# Sequence variants of a minibinder against a DUF4255 domain-containing protein

Target, DUF4255 domain-containing protein from Fulvivirga (possibly one domain of it): MYIEREIYSAIEQRITDNSNWLLTNGAKPVADYQWYNKQYEEQENDLPFTRPAVFLEMSDIAWEHHTAFSRKGILRIALHIVQDLYVDGRRESPQNDDFKIQLDYPYLINELFDSWKGAGTCFKRMVLIGTRTDHDNNNLMAHVFTYSAEVVSKKSNNAPS

Starting binder, 94 residues: HDEERRRARYSELVVAMRTAFRRLRYGEGSEEELEEDREAVIRQVREVLRADAAAPGSDSNNRAALRALLEIYAESNHPKERRLARRALAVLDS

Predicted structure:
């Protein structure tokens, strides 16, 4: 059971499966999707991602007994949704449609995941438990949505006894 | 059922394209492997076109979604991504 790989792939698939829904709502497709490693929180000399981007962050899991061959736990999943900060072309129009679309974008992504039953068998339903906005980085706007999900890890059939 | 299968196939193609763009950005592979990735992206764009032509009247607008994605990469700050995306857009608009 490769929990990180399964969740990483399932989340990308969910975003990509709904590209037309995003477009219909006037939103840009997600351009880049990566494992979170503080890509946007440091100096922006050479941004290693194309925007809008989504980064997956997973918490540690405290595993508990479930069956002789499986364990269960609670996983926190944070999706970091990162866009270029809209600071240009706003000289006489603070209500520019592009800026409003930018403000809506993270919540459109959240609609894909809040209460979503993942396609795989490794986790149950993702439930939104927190949000925050991060504006510390030059020229980037970040929204972070944190979800809780129960996960089950089962021993591989081909693992040594 | 048919609409779900086309959406799933489109999604598989887009995931593969993102992977190819990432590998190109970081130089992850031999020059031969990266050239194969570039050619694969072009074939994938043609597959989206073929599937779109085969399903006239579908509610899905996979061609428009793909165009929007490629337009973002065509303005990427990485020259190799820009070049591939512009080539792919030329094929999409052919």
């Amino acid at each position: 059971m490769y929990i990180e790989r399964e969740i990483y792939s399932a989340i990308e698939q969910r975003i990509t499966d709904n590209s037309n829904w995003l477009l219909t709502n006037g939103a840009k497709p997600v351009a880049d999707y990566q494992w979170y490693n503080k890509q946007y929180e440091e100096q922006e000399n050479d941004l290693p991602f194309t925007r809008p981007a989504v980064f997956l962050e997973m918490s540690d899991i405290a595993w508990e007994h479930h069956t002789a061959f499986s364990r269960k736990g609670i996983l926190r999943i944070a999706l970091h949704i990162v866009q270029d900060l809209y600071v240009d072309g706003r000289r006489e129009s603070p209500q520019n449609d592009d800026f409003k679309i930018q403000l809506d974008y993270p919540y459109l992504i959240n609609e894909l995941f809040d209460s979503w039953k993942g396609a795989g068998t490794c986790f149950k339903r993702m439930v939104l438990i927190g949000t925050r906005t991060d504006h510390d980085n030059n020229n980037l706007m970040a929204h972070v949505f944190t979800y809780s999900a129960e996960v089950v890890s089962k021993k591989s059939n081909n693992a040594p006894s | 059922h048919d609409e779900e299968r086309r959406r799933a196939r489109y999604s598989e193609l887009v995931v593969a394209m993102r992977t190819a763009f990432r590998r190109l950005r970081y130089g992850e592979g031999s020059e031969e492997e990266l050239e194969e990735d570039r050619e694969a992206v072009i074939r994938q764009v043609r597959e989206v076109l073929r599937a779109d032509a085969a399903a006239p009247g579908s509610d899905s607008n996979n061609r428009a979604a793909l165009r929007a994605l490629l337009e973002i990469y065509a303005e990427s700050n990485h020259p190799k991504e820009r070049r591939l995306a512009r080539r792919a857009l030329a094929v999409l608009d052919s």

All structures and binding outcomes reported here are computed; none has been measured in an experiment.

## 1. A8L/E81G

The template, meaning the best design so far, is here the starting binder. Ala8, in binder helix 1, only grazes the target's Gln13. Glu81, in helix 4, hydrogen-bonds to the target's Thr50, a loop residue. The variant carries both mutations, and its predicted effect is strongly negative. Neither Leu8 nor Gly81 makes a steady contact with the target. Glycine has no side chain with which to replace the Thr50 hydrogen bond, a likely part of the loss, though the two mutations are not separated. The template stays.

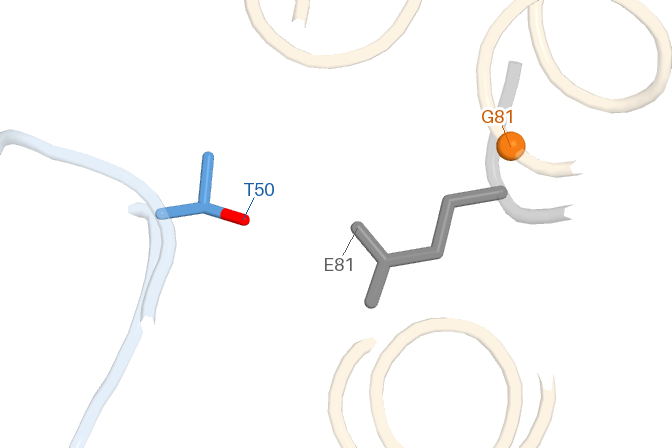
Close-up of E81G near the target's Thr50, with the old side chain in gray, the new one in orange and target residues in blue. Each close-up shows one of several predicted models, with close polar atoms joined by dashes; the text counts only contacts that most of the models share.

## 2. V14Y/R25W

Both positions lie in helix 1. Val14 packs against the target's Thr16. Arg25 forms a salt bridge with Asp32, packs against Pro48 and Phe49, and hydrogen-bonds to Thr50. Predicted binding is reduced. Tyr14 still packs against Thr16, while Trp25 rests on Asp46, Leu47 and Pro48. Arg7 gains a salt bridge with the target's Asp17, but Ser11 and Arg18 both lose contacts with Thr16. Tryptophan carries no charge to pair with Asp32, which probably contributes. The starting binder remains the template.

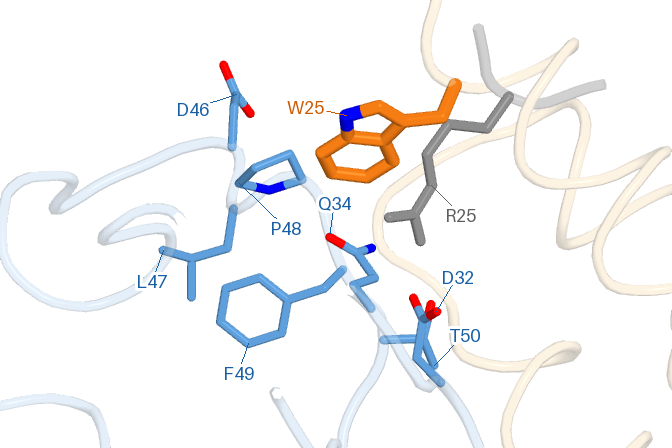
Close-up of R25W, with the target's Asp32, Gln34, Asp46, Leu47, Pro48, Phe49 and Thr50.

## 3. L69K/S76E

Leu69, in helix 3, packs against the target's Ala31. Ser76, in a loop, makes only marginal contact with Thr50. With both mutations in place, the variant is predicted to impair binding severely. The model no longer places the binder reliably, so no new contacts can be read. Putting a charged lysine where a nonpolar side chain met Ala31 is a plausible cause, but S76E may also contribute. The template is unchanged.

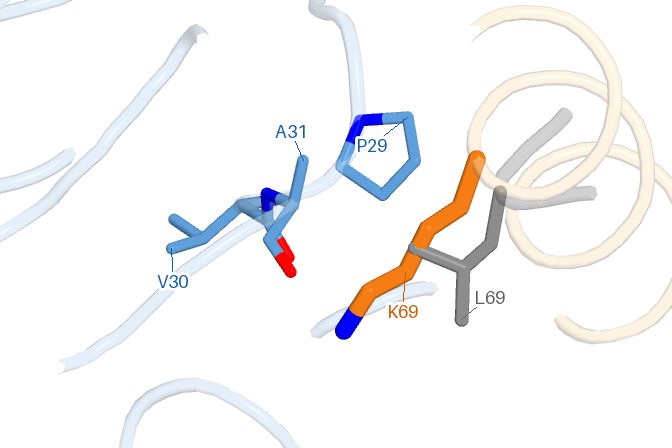
Close-up of L69K, laid onto the earlier design's pose, with the target's Pro29, Val30 and Ala31.

## 4. I72S/Y73G

These neighbors sit in helix 3. Ile72 packs against the target's Lys28, Pro29 and Ala31. Tyr73 packs against Ala31 and Thr50, and its side chain hydrogen-bonds to the backbone of Ala31. The predicted effect of the pair is strongly negative, and the modelled binding position becomes unreliable. Serine and glycine are both much smaller than the residues they replace, so lost packing is the likely reason; the share of each is unknown. The variant is not carried forward.

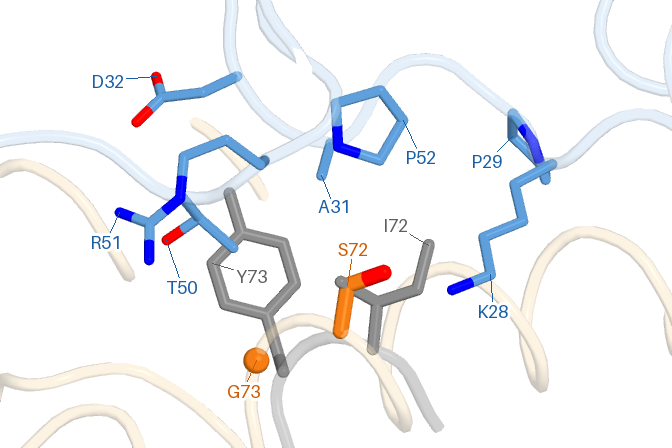
Close-up of I72S and Y73G, with the target's Lys28, Pro29, Ala31, Asp32, Thr50, Arg51 and Pro52.

## 5. V15T/A68G

Val15, in helix 1, packs against the target's Glu12, and Ala68, in helix 3, packs against Pro29. Replacing both is predicted to impair binding by a wide margin, with no dependable placement of the binder on the target. Each new residue is less hydrophobic than the old one, which may weaken packing at either site. The data do not say which mutation matters more, and the template stands.

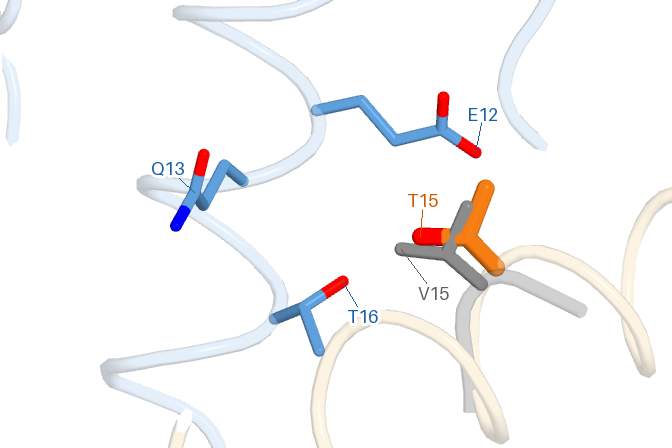
Close-up of V15T, with the target's Glu12, Gln13 and Thr16.

## 6. S11A/H78E

Ser11, in helix 1, packs against the target's Thr16 and hydrogen-bonds to Asp17. His78, in a loop, lightly touches Leu47. Predicted binding is reduced for this variant. Ala11 keeps the packing against Thr16 but not the hydrogen bond, Glu78 finds no steady partner, and Ile72 gains contact with Pro52. Alanine has no hydroxyl to offer Asp17, a reasonable explanation that the paired mutation leaves unproven. The template does not change.

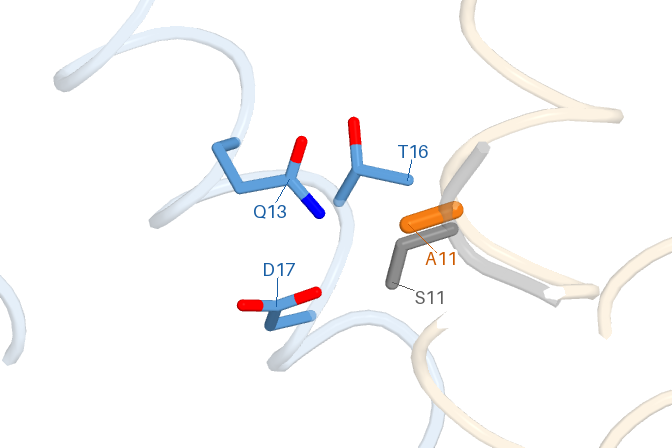
Close-up of S11A, with the target's Thr16, Asp17 and Gln13.

## 7. E12S

The binder's own Glu12, in helix 1, has no steady contact with the target. Changed alone to serine, it gives a negative predicted effect. Ser12 also touches nothing steadily, and Tyr26 even gains a hydrogen bond to the target's Gln34. The contacts therefore do not explain the result. The template is retained.

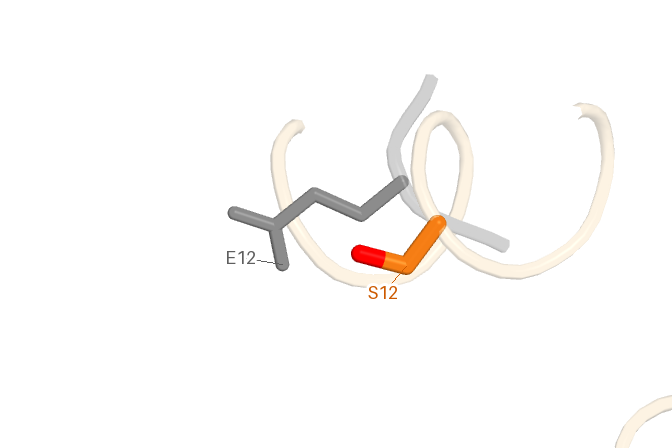
Close-up of E12S, where no target residue is close enough to be drawn.

## 8. L69F

Position 69 is revisited, this time alone. In the template, Leu69 packs against the target's Ala31. The phenylalanine variant is predicted to improve binding. Phe69 still packs against Ala31, while Tyr10 now packs against Ser19 and Arg18 against Asp32. A larger, aromatic and still nonpolar side chain probably suits this surface. L69F is carried forward, and this variant becomes the template.

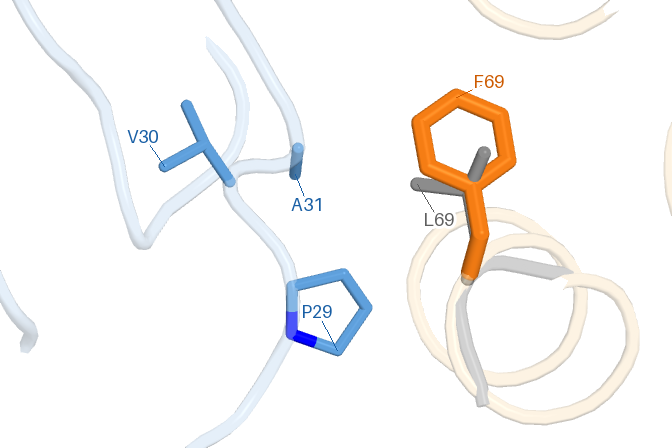
Close-up of L69F, with the target's Pro29, Val30 and Ala31.

## 9. Y73M

Tyr73 packs against the target's Ala31 and Thr50 and hydrogen-bonds to the backbone of Ala31. Methionine replaces it as a single mutation. The predicted effect is strongly negative, and the model gives no trustworthy arrangement of the complex. Methionine is nonpolar and fairly large but lacks tyrosine's hydroxyl and aromatic ring, so bulk alone is probably not enough here. The L69F design remains the template.

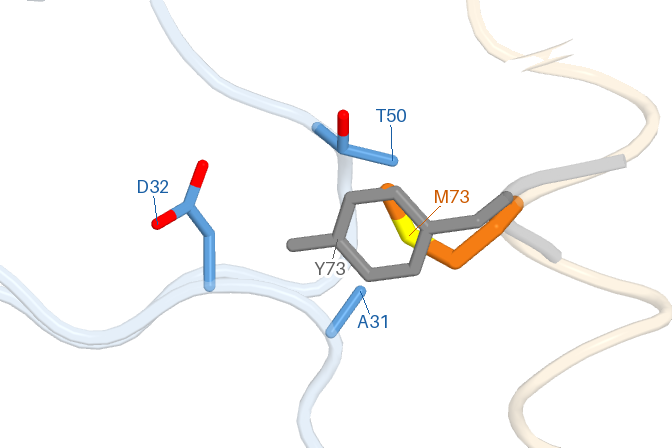
Close-up of Y73M, with the target's Ala31, Asp32 and Thr50.

## 10. R18Q/A68D

Arg18, in helix 1, forms a salt bridge with the target's Glu12, hydrogen-bonds to Thr16 and to the backbone of Val30, and packs against Asp32. Ala68 packs against Pro29. Together the mutations are predicted to impair binding greatly, and the binder's position can no longer be modelled with confidence. Glutamine is uncharged and cannot keep the salt bridge, a likely factor, although A68D also places a charge beside a proline. Neither mutation is kept.

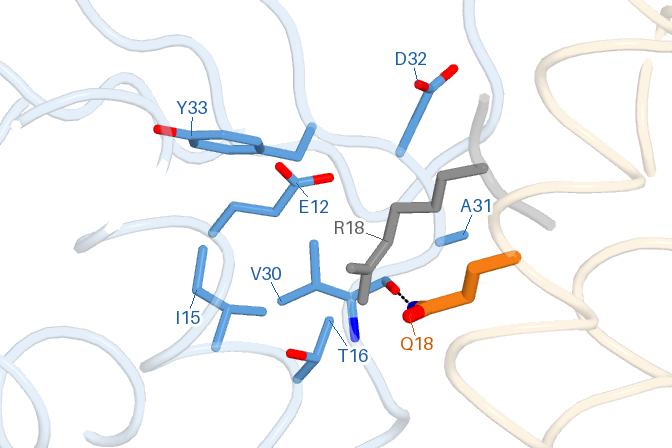
Close-up of R18Q, with the target's Glu12, Ile15, Thr16, Val30, Ala31, Asp32 and Tyr33.

## 11. R25Y/A68M

In the current template, Arg25 packs against the target's Pro48 and Phe49 and hydrogen-bonds to Thr50 and to the backbone of Leu47. Ala68 again packs against Pro29. Predicted binding is strongly reduced. Tyr25 packs against Pro48 and hydrogen-bonds to the backbone of Asp46, losing Phe49 and Thr50. Met68 reaches Leu23, Lys28 and Pro29, but Tyr10 leaves Ser19. More contact at position 68 does not rescue the variant; losing the positive charge at 25 may be costly. The template holds.

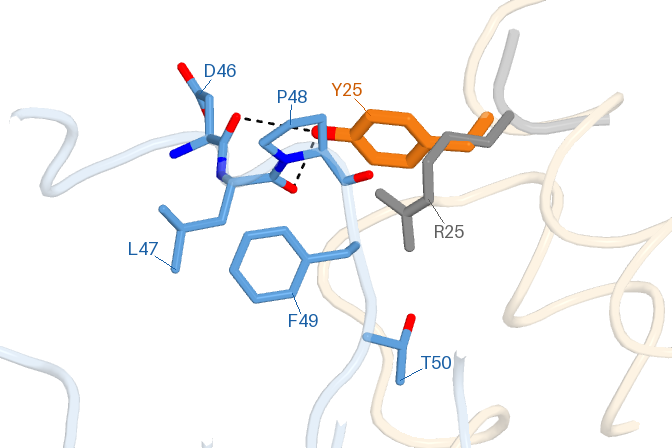
Close-up of R25Y, with the target's Asp46, Leu47, Pro48, Phe49 and Thr50.

## 12. R7A/Y26F

Both residues are in helix 1. Arg7 just brushes the target's Asp17 and Asn20, while Tyr26 packs against Pro48 and hydrogen-bonds to its backbone. The predicted effect of the double mutation is strongly negative. Ala7 has no steady contact, and Phe26 keeps the packing but not the hydrogen bond. Ile72 gains Lys28, and Tyr10 loses Ser19. Phenylalanine lacks the hydroxyl needed for that hydrogen bond, which may explain part of the drop. The template is unaltered.

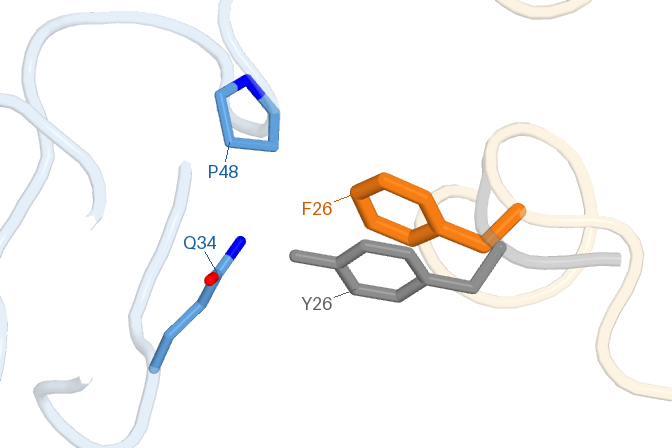
Close-up of Y26F, with the target's Gln34 and Pro48.

## 13. R18Y/R25I

This variant replaces two helix 1 arginines. Arg18 has its salt bridge with the target's Glu12 and its contacts with Thr16, Val30 and Asp32; Arg25 has its contacts with Leu47, Pro48, Phe49 and Thr50. The pair is predicted to impair binding severely, and the model loses a reliable placement. Removing two positive charges from a surface that includes Glu12 and Asp32 is the probable reason, without showing which counts more. Both arginines stay in the template.

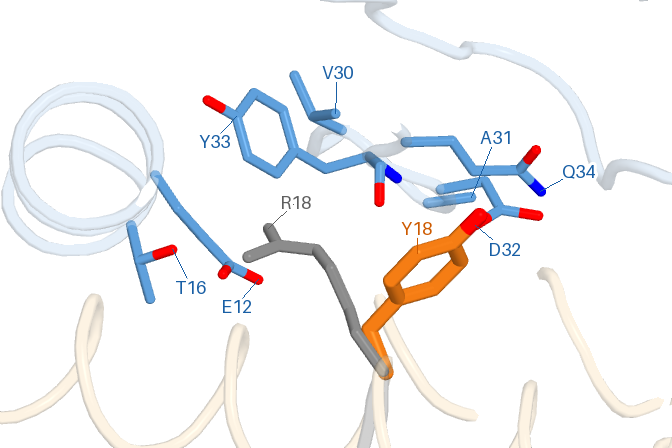
Close-up of R18Y, laid onto the earlier design's pose, with the target's Glu12, Thr16, Val30, Ala31, Asp32, Tyr33 and Gln34.

## 14. N62H/N77K

Asn62, in helix 3, hydrogen-bonds to the target's Asn20. Asn77, in a loop, has no steady contact. The predicted effect of changing both is positive. His62 now only skims Asn20, and Lys77 touches nothing steadily. Elsewhere, Arg25 gains a salt bridge with Asp32 and a hydrogen bond to the backbone of Pro48, while Tyr10 loses Ser19 and Asn61 loses Asn20. The Arg25 gains may account for the improvement, but how the mutations would cause them is unclear. Both are carried forward alongside L69F in the new template.

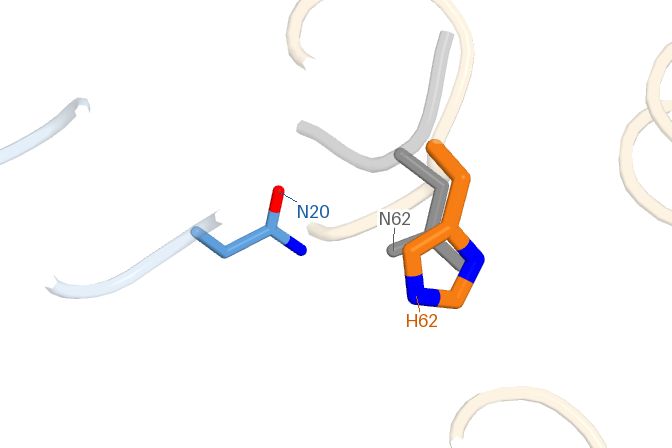
Close-up of N62H, with the target's Asn20.

## 15. R7Y/E81P

In this template, Arg7 packs against the target's Asp17, and Glu81 hydrogen-bonds to Thr50. Predicted binding is strongly reduced when both are replaced, and the modelled complex is too uncertain to yield contacts. Tyrosine removes a positive charge facing Asp17, and proline is poorly tolerated within many helices; either could be responsible. The template is kept.

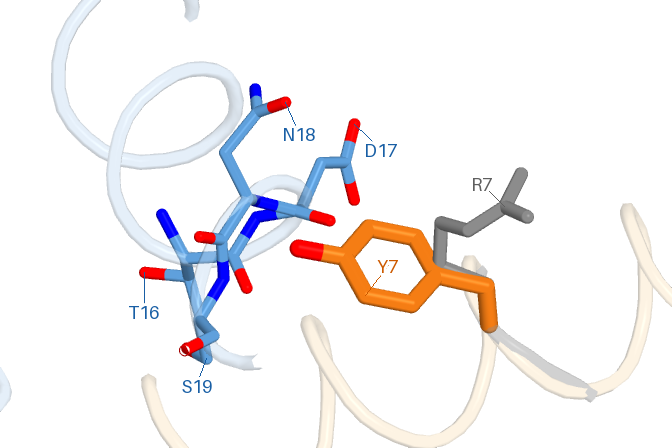
Close-up of R7Y, laid onto the earlier design's pose, with the target's Thr16, Asp17, Asn18 and Ser19.

## 16. A8G/E81L

Ala8 makes slight contact with the target's Gln13 and Asp17, and Glu81 hydrogen-bonds to Thr50. The double variant is predicted to impair binding. Gly8 and Leu81 have no steady contacts. Val15 gains packing against Thr16, but Arg25 loses its hydrogen bond to the backbone of Pro48. Leucine is nonpolar and cannot hydrogen-bond to Thr50, one possible reason among several. Neither mutation enters the template.

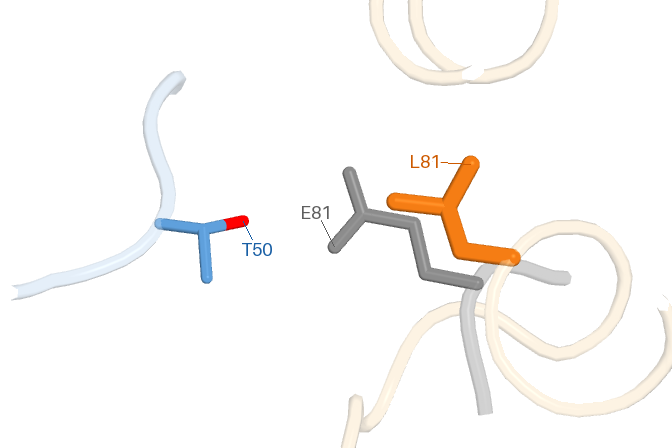
Close-up of E81L, with the target's Thr50.

## 17. V14I/V15R

These adjacent helix 1 residues pack against the target's Thr16 (Val14) and Glu12 (Val15). The double mutation has a positive predicted effect. Ile14 still packs against Thr16, and Arg15 against Glu12. Arg7 gains hydrogen bonds to Asn20 and to the backbone of Asp17, and Ser11 packs against Asp17. In exchange, Ile72 loses Pro29 and Glu81 loses its hydrogen bond to Thr50. A positive charge beside Glu12 is a plausible benefit, though V14I is not tested separately. Both mutations join the template.

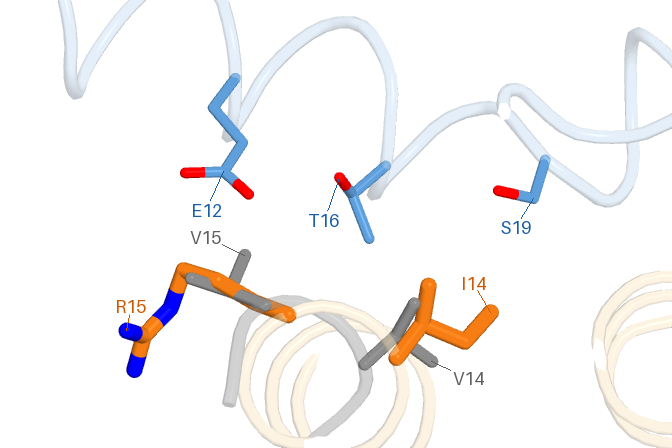
Close-up of V15R and V14I, with the target's Glu12, Thr16 and Ser19.

## 18. Y26W

Tyr26 packs against the target's Pro48 and hydrogen-bonds to its backbone. Tryptophan replaces it alone, and predicted binding is reduced. Trp26 keeps the packing but loses the hydrogen bond. Tyr10 gains Thr16, and the backbones of Asp59 and Asn61 hydrogen-bond to Asn20, yet Arg7 loses its hydrogen bonds to Asn20 and the Asp17 backbone, and Ser11 its packing against Asp17. Aromatic bulk alone probably does not replace tyrosine here. The template is not updated.

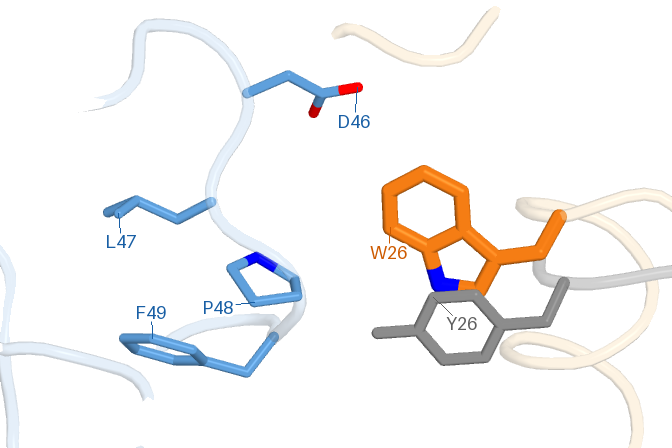
Close-up of Y26W, with the target's Asp46, Leu47, Pro48 and Phe49.

## Final design

The best design overall is the variant from section 17, which combines L69F, N62H/N77K and V14I/V15R. Its predicted binding is much improved over the starting binder, and its interface is modelled with confidence.

Final binder: HDEERRRARYSELIRAMRTAFRRLRYGEGSEEELEEDREAVIRQVREVLRADAAAPGSDSNHRAALRAFLEIYAESKHPKERRLARRALAVLDS

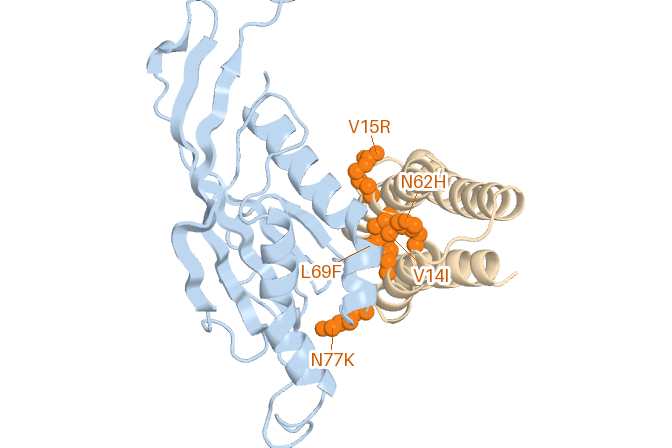
The whole final complex, with the target in pale blue, the binder in pale orange and side chains that differ from the start as orange spheres.

## What this target wants from a binder

The predictions favor a helix 1 rich in arginine. Arg18 faces the target's Glu12, and Arg22 and Arg25 face Asp32. Every replacement tried at 18 or 25 is predicted to impair binding, though always alongside another mutation; Arg22 is never varied. Arg15, beside Glu12, belongs to an improved pair. Near Asp17, Arg7 and a small hydroxyl residue, Ser11, appear useful, with the same caution about paired mutations.

Tyrosine is favored at 26 and 73, where it combines packing with a hydrogen bond to the target's backbone. The single mutations Y26W and Y73M are both unfavorable, the latter strongly. At 69, against Ala31, the predictions favor a large nonpolar side chain: phenylalanine improves on leucine, while lysine appears in a strongly unfavorable pair. Ile72 probably supports the same patch.

Ala68 is best left alone, since glycine, aspartate and methionine all appear in strongly unfavorable pairs. Changes at Glu81 also fare poorly in pairs, yet the final design loses its Thr50 contact, so that hydrogen bond does not seem essential. Binder Glu12 is worth keeping even though its contacts do not show why. Above all, the predictions advise against removing helix 1's positive charges or trading the two tyrosines for side chains that offer bulk alone.